Researcher: The binder, a nanobody, covers a patch of strands and loops toward the C-terminal end of a phosphoesterase. Numbering runs sequentially along each chain, without an antibody scheme.

Target: MWLILSDTHDNMEVLKKVEELVSEKNIEKIFHCGDFVAPFTLGRLIKEGVDFYGVFGNNDGEVLLLDKRSGGRIKKPPISLEVDGLRIAMMHEPVLLDAIVRSQEFDLVLYGHTHKVDVRKEGKTLVVNPGEACGYLSGRSTVYLFDPRTREGELLEL

Starting binder: QVQLVESGGGLVQAGGSLRLSCAASGLTFSDYSLGWFRQAPGKEREFVAAIRWYGSTDYADSVKGRFTISRDNSKNTQYLQMNSLKPEDTAVYYCAAVQAGFPIREMKNGYWGQGTQVTVSS

Here is the predicted structure of the unmutated complex.
């Protein structure tokens, strides 16, 4: 199981719930699409035995500390990855999103920023915005719990 | 307006076969994971089979090896071939669809057909 989340914005209450979810669901990998904000939030996201993939969001001002404390696991978007045979593009702001999706070079395209859930298929590509984990704008804290074997995910409200 | 319409149900003797069909309007099946569920009298609706948007199939243990799900995206239709039918397969069978990326077994944010009766006599 993979956890896909974004826009945590220092919400420590939500991060405690994320920590519990990671243990309870035996999460193997976390993909965070940006806007962590404070480096002290990483202690609840980066866990031993769990792979972590992140990109910086537009509100991530402490880039040097986030980079250091993540051990370089948070990158300048956009990035391209290959993970368990899936080709993944990650970004925060959906810049050139339609062009990247239309290329059909990716199995997953992950983004954040809008604080709105977006789960859809275009050709072979699944596009995912997990919504906002923080819940500050929509009133709903959401994450996307993804199974890479079935390529299905559950939108969980925290 | 989304509509899923099942056909092919009926009465069949134990050991017999039926083929269920489900045609859709108002959505394009190629963008969906598809499935079949069933509900026997006095029981909760249960998962039977799925064919996912990228082509993988999944079956309940009770039907594995006897039932086969398939799809024809050019006809916007899915099928359930039911072989070696048993009296315990008697139920209303429901066509199901969810957008790619959502889980077919949970049917959260999905569409249902109205169901077709399958009755297996001993």
């Amino acid at each position: 199981m993979w956890l896909i989340l974004s826009d945590t914005h220092d919400n420590m209450e939500v991060l405690k719930k994320v920590e519990e979810l990671v243990s309870e669901k035996n999460i193997e990998k976390i993909f965070h699409c940006g806007d962590f904000v404070a480096p002290f939030t990483l202690g609840r996201l980066i866990k031993e035995g769990v792979d972590f993939y992140g990109v910086f969001g537009n509100n991530d001002g402490e880039v040097l500390l986030l980079d250091k404390r993540s051990g370089g696991r948070i990158k300048k978007p956009p990035i391209s990855l290959e993970v368990d045979g899936l080709r993944i593009a990650m970004m925060h702001e959906p810049v050139l999103l339609d062009a990247i999706v239309r290329s059909q070079e990716f199995d997953l395209v992950l983004y954040g920023h809008t604080h709105k859930v977006d789960v859809r298929k275009e050709g072979k590509t699944l596009v995912v915005n997990p919504g906002e984990a923080c819940g500050y704008l929509s009133g709903r804290s959401t994450v996307y719990l993804f199974d890479p074997r079935t390529r299905e995910g559950e939108l969980l409200e925290l | 307006q989304v509509q899923l319409v099942e056909s092919g149900g009926g009465l069949v003797q134990a050991g017999g076969s039926l083929r269920l069909s489900c045609a859709a309007s108002g959505l394009t099946f190629s963008d969906y994971s598809l499935g079949w569920f069933r509900q026997a009298p006095g029981k909760e609706r249960e998962f039977v089979a799925a064919i996912r948007w990228y082509g993988s199939t999944d079956y309940a243990d009770s039907v594995k090896g006897r039932f086969t799900i398939s799809r024809d995206n050019s006809k916007n239709t899915q099928y359930l071939q039911m072989n070696s039918l048993k009296p315990e397969d008697t139920a209303v069978y429901y066509c199901a669809a969810v957008q790619a990326g959502f889980p077919i077994r949970e049917m959260k944010n999905g569409y249902w057909g109205q169901g077709t009766q399958v009755t297996v006599s001993s």

Modeller: All structures and binding effects here are computed, not measured.

Researcher: The first candidate is Ser30Ala+Arg52Gln+Phe102Tyr+Lys108Val. The binder's Ser30 backbone hydrogen-bonds to target Lys121, Arg52 meets target Thr150 and Glu152, Phe102 rests on target Val119, and Lys108 has no steady partner. Does the binder become less sticky?

Modeller: Yes, far less in the prediction, with no reliable pose. Losing Arg52's salt bridge to Glu152 may matter, but the four substitutions cannot be separated.

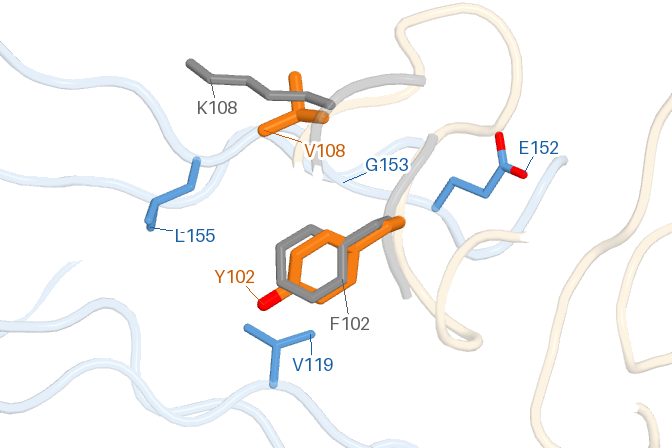
Phe102Tyr and Lys108Val overlaid on the earlier pose near target Val119, Glu152, Gly153 and Leu155, with old side chains gray, new ones orange and target residues blue. Here and below, any dashes link polar atoms that lie close in one sampled model; some don't hold up in repeat predictions, and the text doesn't count them.

Researcher: I'm thinking about Ser30Tyr alone, where CDR1's backbone bonds to target Lys121. Worth it?

Modeller: Probably not; binding is predicted to fall sharply, and the placement becomes uncertain. Tyrosine keeps the backbone groups, so its bulk may be the trouble.

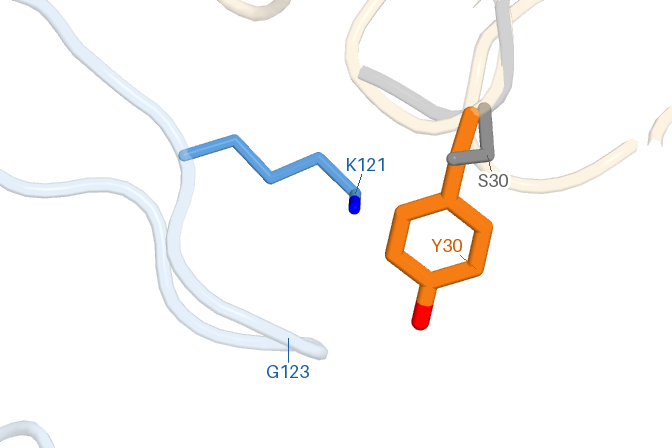
Ser30Tyr overlaid near target Lys121 and Gly123.

Researcher: Arg52 in CDR2 lies against target Thr150 and pairs with Glu152. True or false: Arg52Tyr would boost affinity.

Modeller: False; predicted affinity goes down, without a dependable pose. A neutral ring cannot form a salt bridge, which probably explains it.

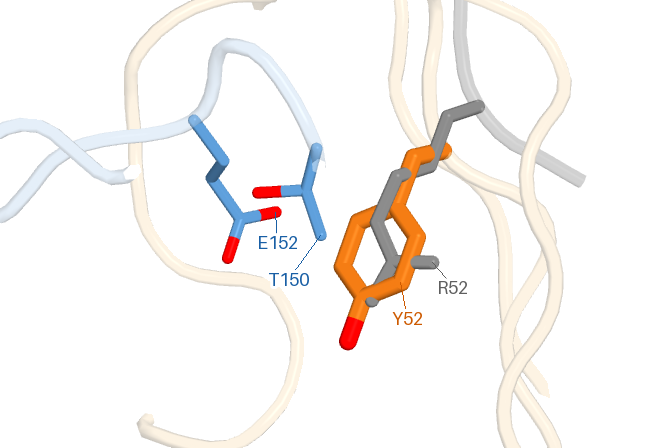
Arg52Tyr beside target Thr150 and Glu152.

Researcher: The backbone of Gly101 in CDR3 hydrogen-bonds to target Tyr144 and Gly153. How does Gly101Asp affect the bound state?

Modeller: The modelled complex is greatly destabilised and its arrangement unclear. Such close backbone contact probably leaves no room for a side chain.

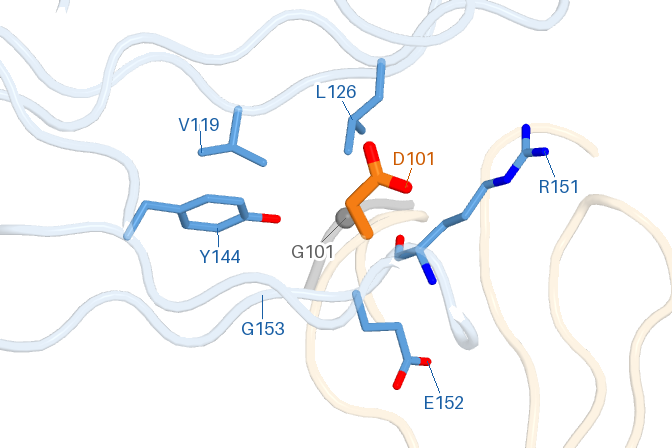
Gly101Asp overlaid near target Tyr144, Glu152 and Gly153.

Researcher: Its neighbour Ala100 sits against target Lys121. With Ala100Tyr, is the binder less sticky?

Modeller: Yes, much less by prediction, and no clear pose emerges. The space that takes a methyl group may be too tight for a ring.

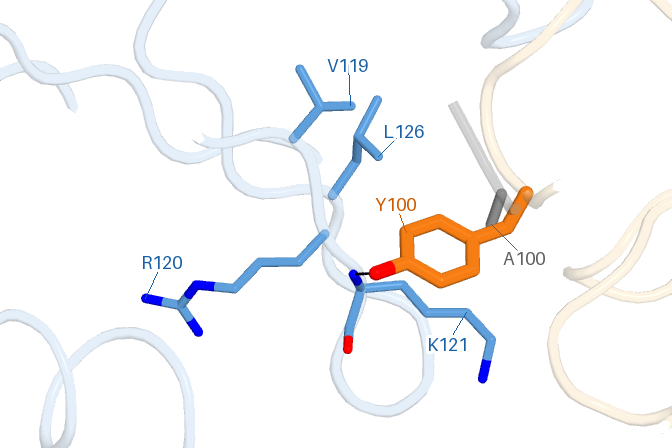
Ala100Tyr near target Val119, Lys121 and Leu126.

Researcher: Is Ala100Arg worth trying at that same Lys121 contact?

Modeller: Probably not; a steep fall in binding is predicted, again with uncertain placement. Size is the likely shared problem, and arginine also brings positive charge toward a lysine.

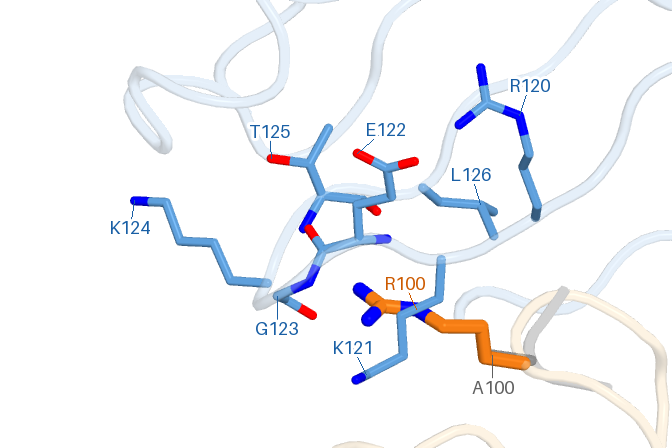
Ala100Arg overlaid near target Arg120, Lys121 and Leu126.

Researcher: Asp31 in CDR1 forms a salt bridge with target Lys121. True or false: Asp31Leu would raise affinity.

Modeller: False; computed affinity drops, and the pose is unreliable. Leucine is similar in size but uncharged, presumably leaving the lysine without its partner.

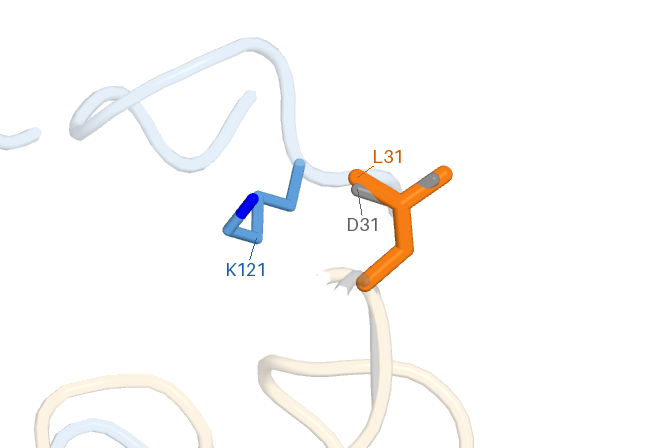
Asp31Leu beside target Lys121.

Researcher: Ile104 in CDR3 bonds through its backbone to target Glu152. How would you characterise the impact of Ile104Phe?

Modeller: The bound state is predicted to be destabilised, with no settled pose. The contacts don't explain why, since phenylalanine has the same backbone.

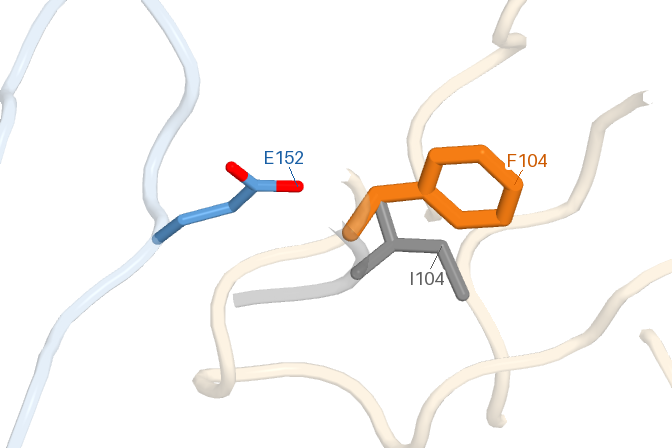
Ile104Phe beside target Glu152.

Researcher: Take Tyr54Leu+Gly101Ile+Pro103Leu+Lys108Arg. Tyr54 hydrogen-bonds to the target backbone at Arg149 and Thr150 and lies on Thr150 and Arg151. Gly101 holds target Tyr144 and Gly153, Pro103 grazes Glu152 and Gly153, and Lys108 has no regular contact. Less sticky?

Modeller: Yes, far less in the model, which cannot place it reliably. Replacing Gly101 is a suspect, given the aspartate result, but nothing isolates it here.

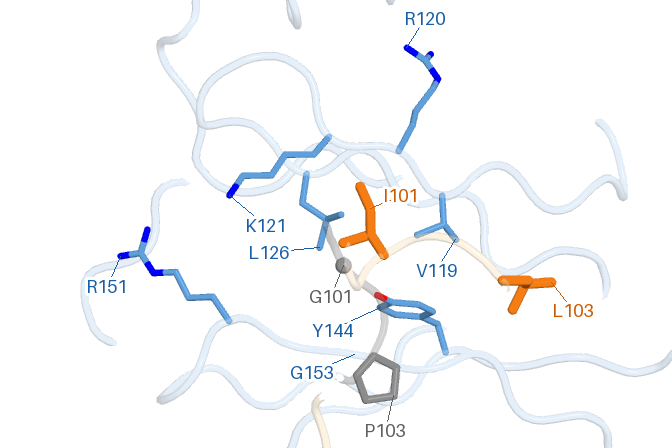
Gly101Ile and Pro103Leu near target Val119, Tyr144 and Gly153.

Researcher: Back at the salt bridge with target Lys121, is Asp31Val worth it?

Modeller: Probably not; weaker binding is predicted, with a doubtful pose. Two differently shaped hydrophobic residues both lose ground, suggesting that the negative charge matters.

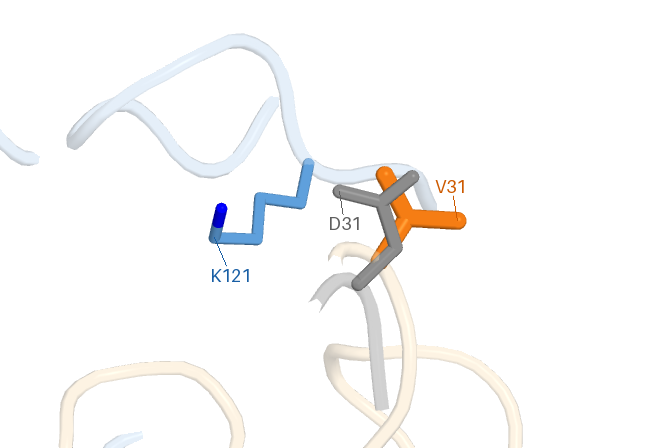
Asp31Val beside target Lys121.

Researcher: True or false: Ile104Asn, at the backbone bond to target Glu152, would boost affinity.

Modeller: False; predicted affinity falls a long way, and no pose is trustworthy. Isoleucine may help shape the loop in a way neither replacement can, though the contacts don't show this.

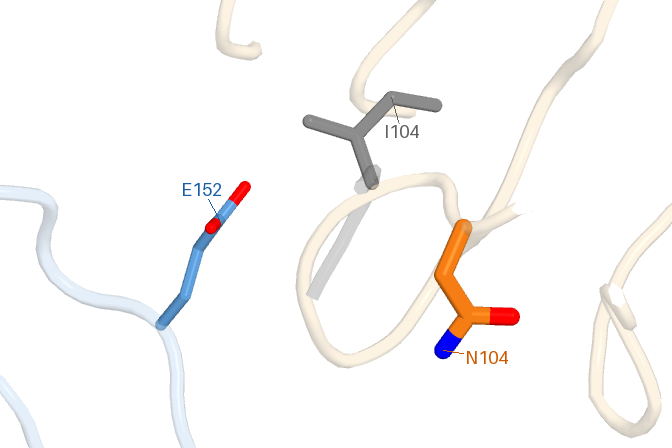
Ile104Asn overlaid beside target Glu152.

Researcher: Tyr54 in CDR2 lies along the target's Arg149 to Arg151 loop, hydrogen-bonding to its backbone. What does Tyr54His do to the bound state?

Modeller: It is stabilised in the prediction, and this becomes the working design. His54 keeps the bond to Thr150 and the packing on Thr150 and Arg151, but loses the bond to Arg149. A smaller side chain may fit better, though the contacts reveal no gain.

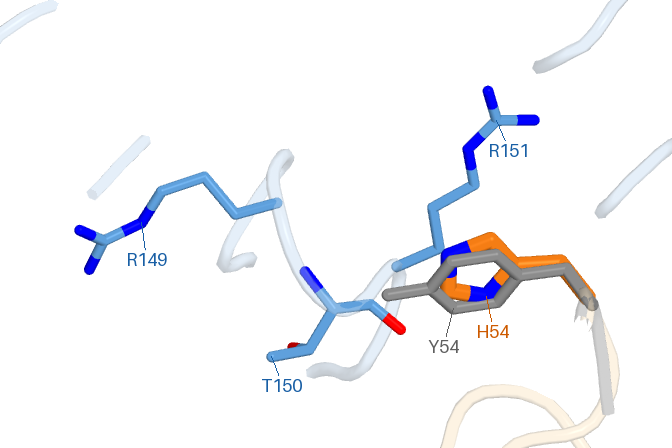
Tyr54His beside target Arg149, Thr150 and Arg151.

Researcher: Phe102 in CDR3 rests on target Val119. With Phe102Tyr alone, is the working design less sticky?

Modeller: No, about equally sticky by prediction, so phenylalanine stays. Tyrosine rests on Val119 too, and its hydroxyl apparently adds little.

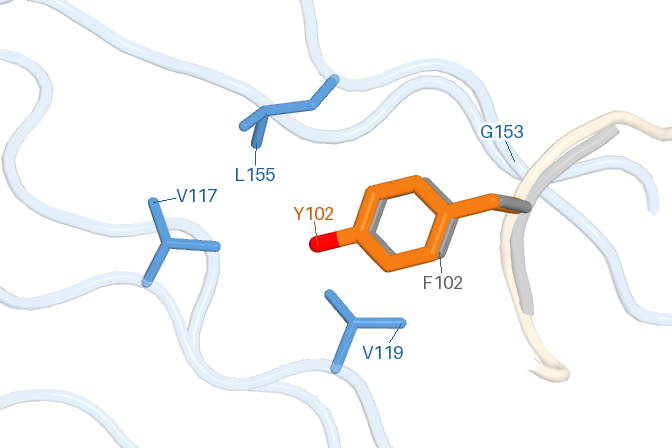
Phe102Tyr near target Val119 and Leu155.

Researcher: Next door, Pro103 only brushes target Glu152 and Gly153. Is Pro103Phe worth it?

Modeller: Probably, yes. A large gain in binding is predicted, and it joins the working design. Phe103 lies against target Asp147, Glu152, Gly153 and Glu154 and makes a backbone-to-backbone hydrogen bond with Gly153. The ring probably covers unused surface, while replacing proline supplies a backbone NH that can donate a bond.

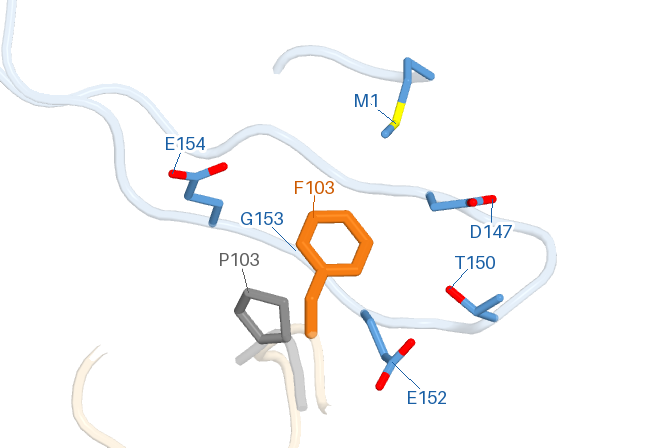
Pro103Phe among target Met1, Asp147, Glu152, Gly153 and Glu154.

Researcher: His54 now packs against target Thr150 and Arg151, and Phe102 against Val119 and Leu155, while Gln99 and Glu106 have no steady partners. True or false: His54Ile+Gln99Pro+Phe102Tyr+Glu106Arg would boost affinity.

Modeller: True, predicted affinity goes up, and all four carry forward. Ile54 and Tyr102 keep the same packing partners, and Pro99 remains without one. Arg106 gains a salt bridge with target Glu154, though it also approaches the like-charged Lys25. That bridge may help, but no single substitution can take the credit.

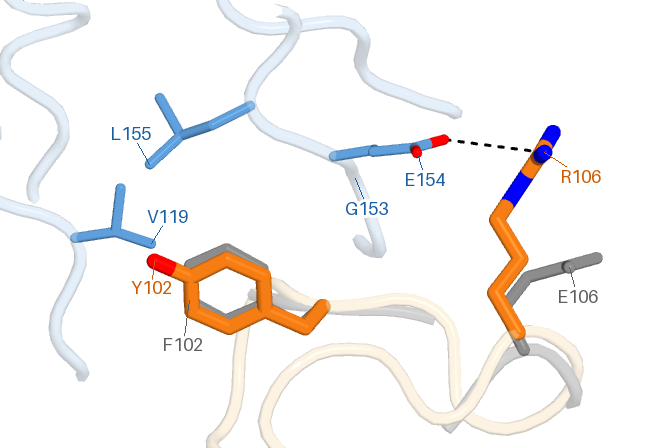
Phe102Tyr and Glu106Arg near target Val119, Glu154 and Leu155.

Researcher: Trp53 in CDR2 nestles against target Lys121, Lys124, Leu126 and Arg151, and hydrogen-bonds to Arg151's backbone. How would you characterise Trp53Arg?

Modeller: The computed complex is strongly destabilised, with no convincing pose. Tryptophan probably suits the leucine and the hydrocarbon stems of those basic residues, whereas arginine adds a positive charge among three others.

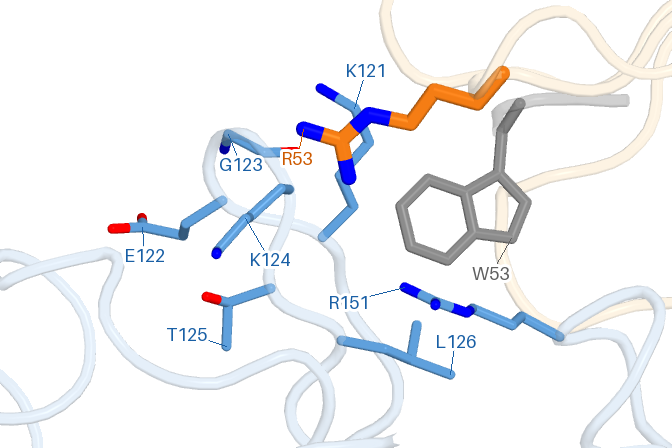
Trp53Arg overlaid near target Lys121, Lys124, Leu126 and Arg151.

Researcher: Ser33 in CDR1 makes only glancing contact with target Glu152. Does Ser33Tyr make the binder less sticky?

Modeller: Yes, much less in the prediction. Tyr33 packs against target Arg151 and Glu152 and bonds to Arg151's backbone. However, Trp53 loses its own bond there and its contact with Leu126, and binder Lys108 loses packing it has acquired on target Glu154. The ring seems to displace more valuable contacts.

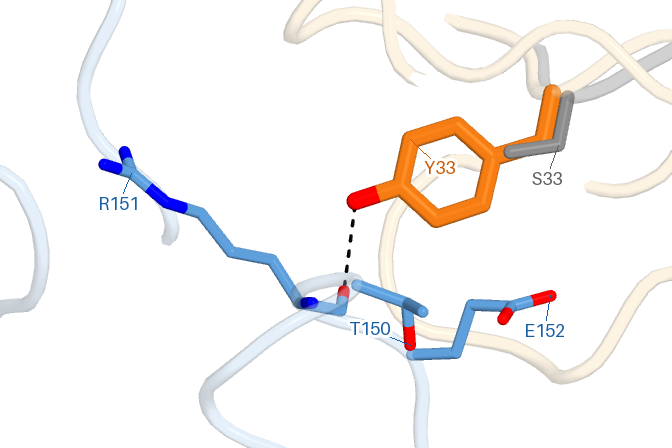
Ser33Tyr beside target Thr150, Arg151 and Glu152.

Researcher: Phe103 now touches target Met1, Asp147 and Glu152 through Glu154, with its backbone bond to Gly153. Is Phe103Arg worth it?

Modeller: Probably not; binding is predicted to fall heavily. The binder shifts, and Arg103 merely skims Glu154. Tyr102 leaves Leu155, and Lys108 loses its packing and salt bridge with Glu154. Despite the surrounding acids, this spot appears to need a broad ring more than a positive charge.

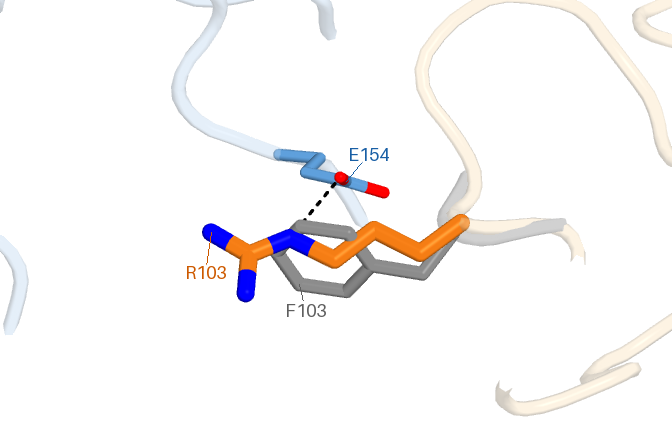
Phe103Arg beside target Glu154, with the previous binder overlaid on the new pose.

Researcher: Which design comes out best overall?

Modeller: The one carrying Tyr54Ile+Gln99Pro+Phe102Tyr+Pro103Phe+Glu106Arg, predicted to bind far better than the start, with a confidently modelled interface.

Final binder: QVQLVESGGGLVQAGGSLRLSCAASGLTFSDYSLGWFRQAPGKEREFVAAIRWIGSTDYADSVKGRFTISRDNSKNTQYLQMNSLKPEDTAVYYCAAVPAGYFIRRMKNGYWGQGTQVTVSS

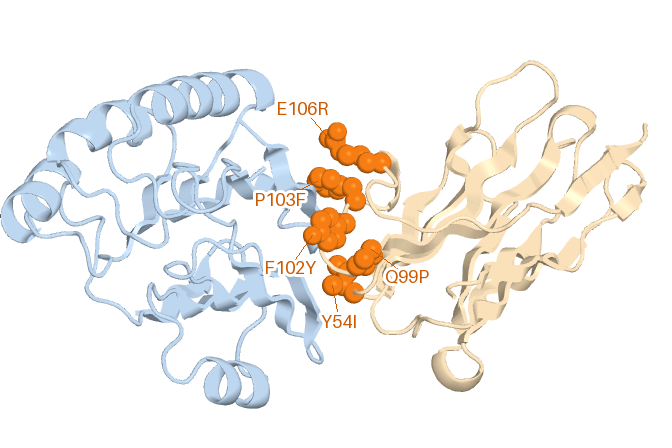
The whole final complex, with the target pale blue, the binder pale orange and side chains that differ from the start as orange spheres.

Researcher: So what does this target want from a binder?

Modeller: The predictions favor a CDR3 whose backbone bonds to target Tyr144, Glu152 and Gly153, with Ala100 and Gly101 kept small and Ile104 retained. Binder position 102 takes either phenylalanine or tyrosine over target Val119 and Leu155, and phenylalanine at 103 gives the largest isolated gain.

They also favor Trp53 against the target's basic cluster and Leu126, and opposite charges paired: binder Asp31 with target Lys121, and binder Arg52 with target Glu152. Binder Arg106 and Lys108 both pair with target Glu154, though their individual worth is unresolved. Position 54 is more forgiving, with histidine or isoleucine lying on target Thr150 and Arg151.

The predictions argue against bulk at binder positions 30, 33, 100 and 101, against removing the charges at 31 and 52, and against trading the rings at 53 and 103 for arginine.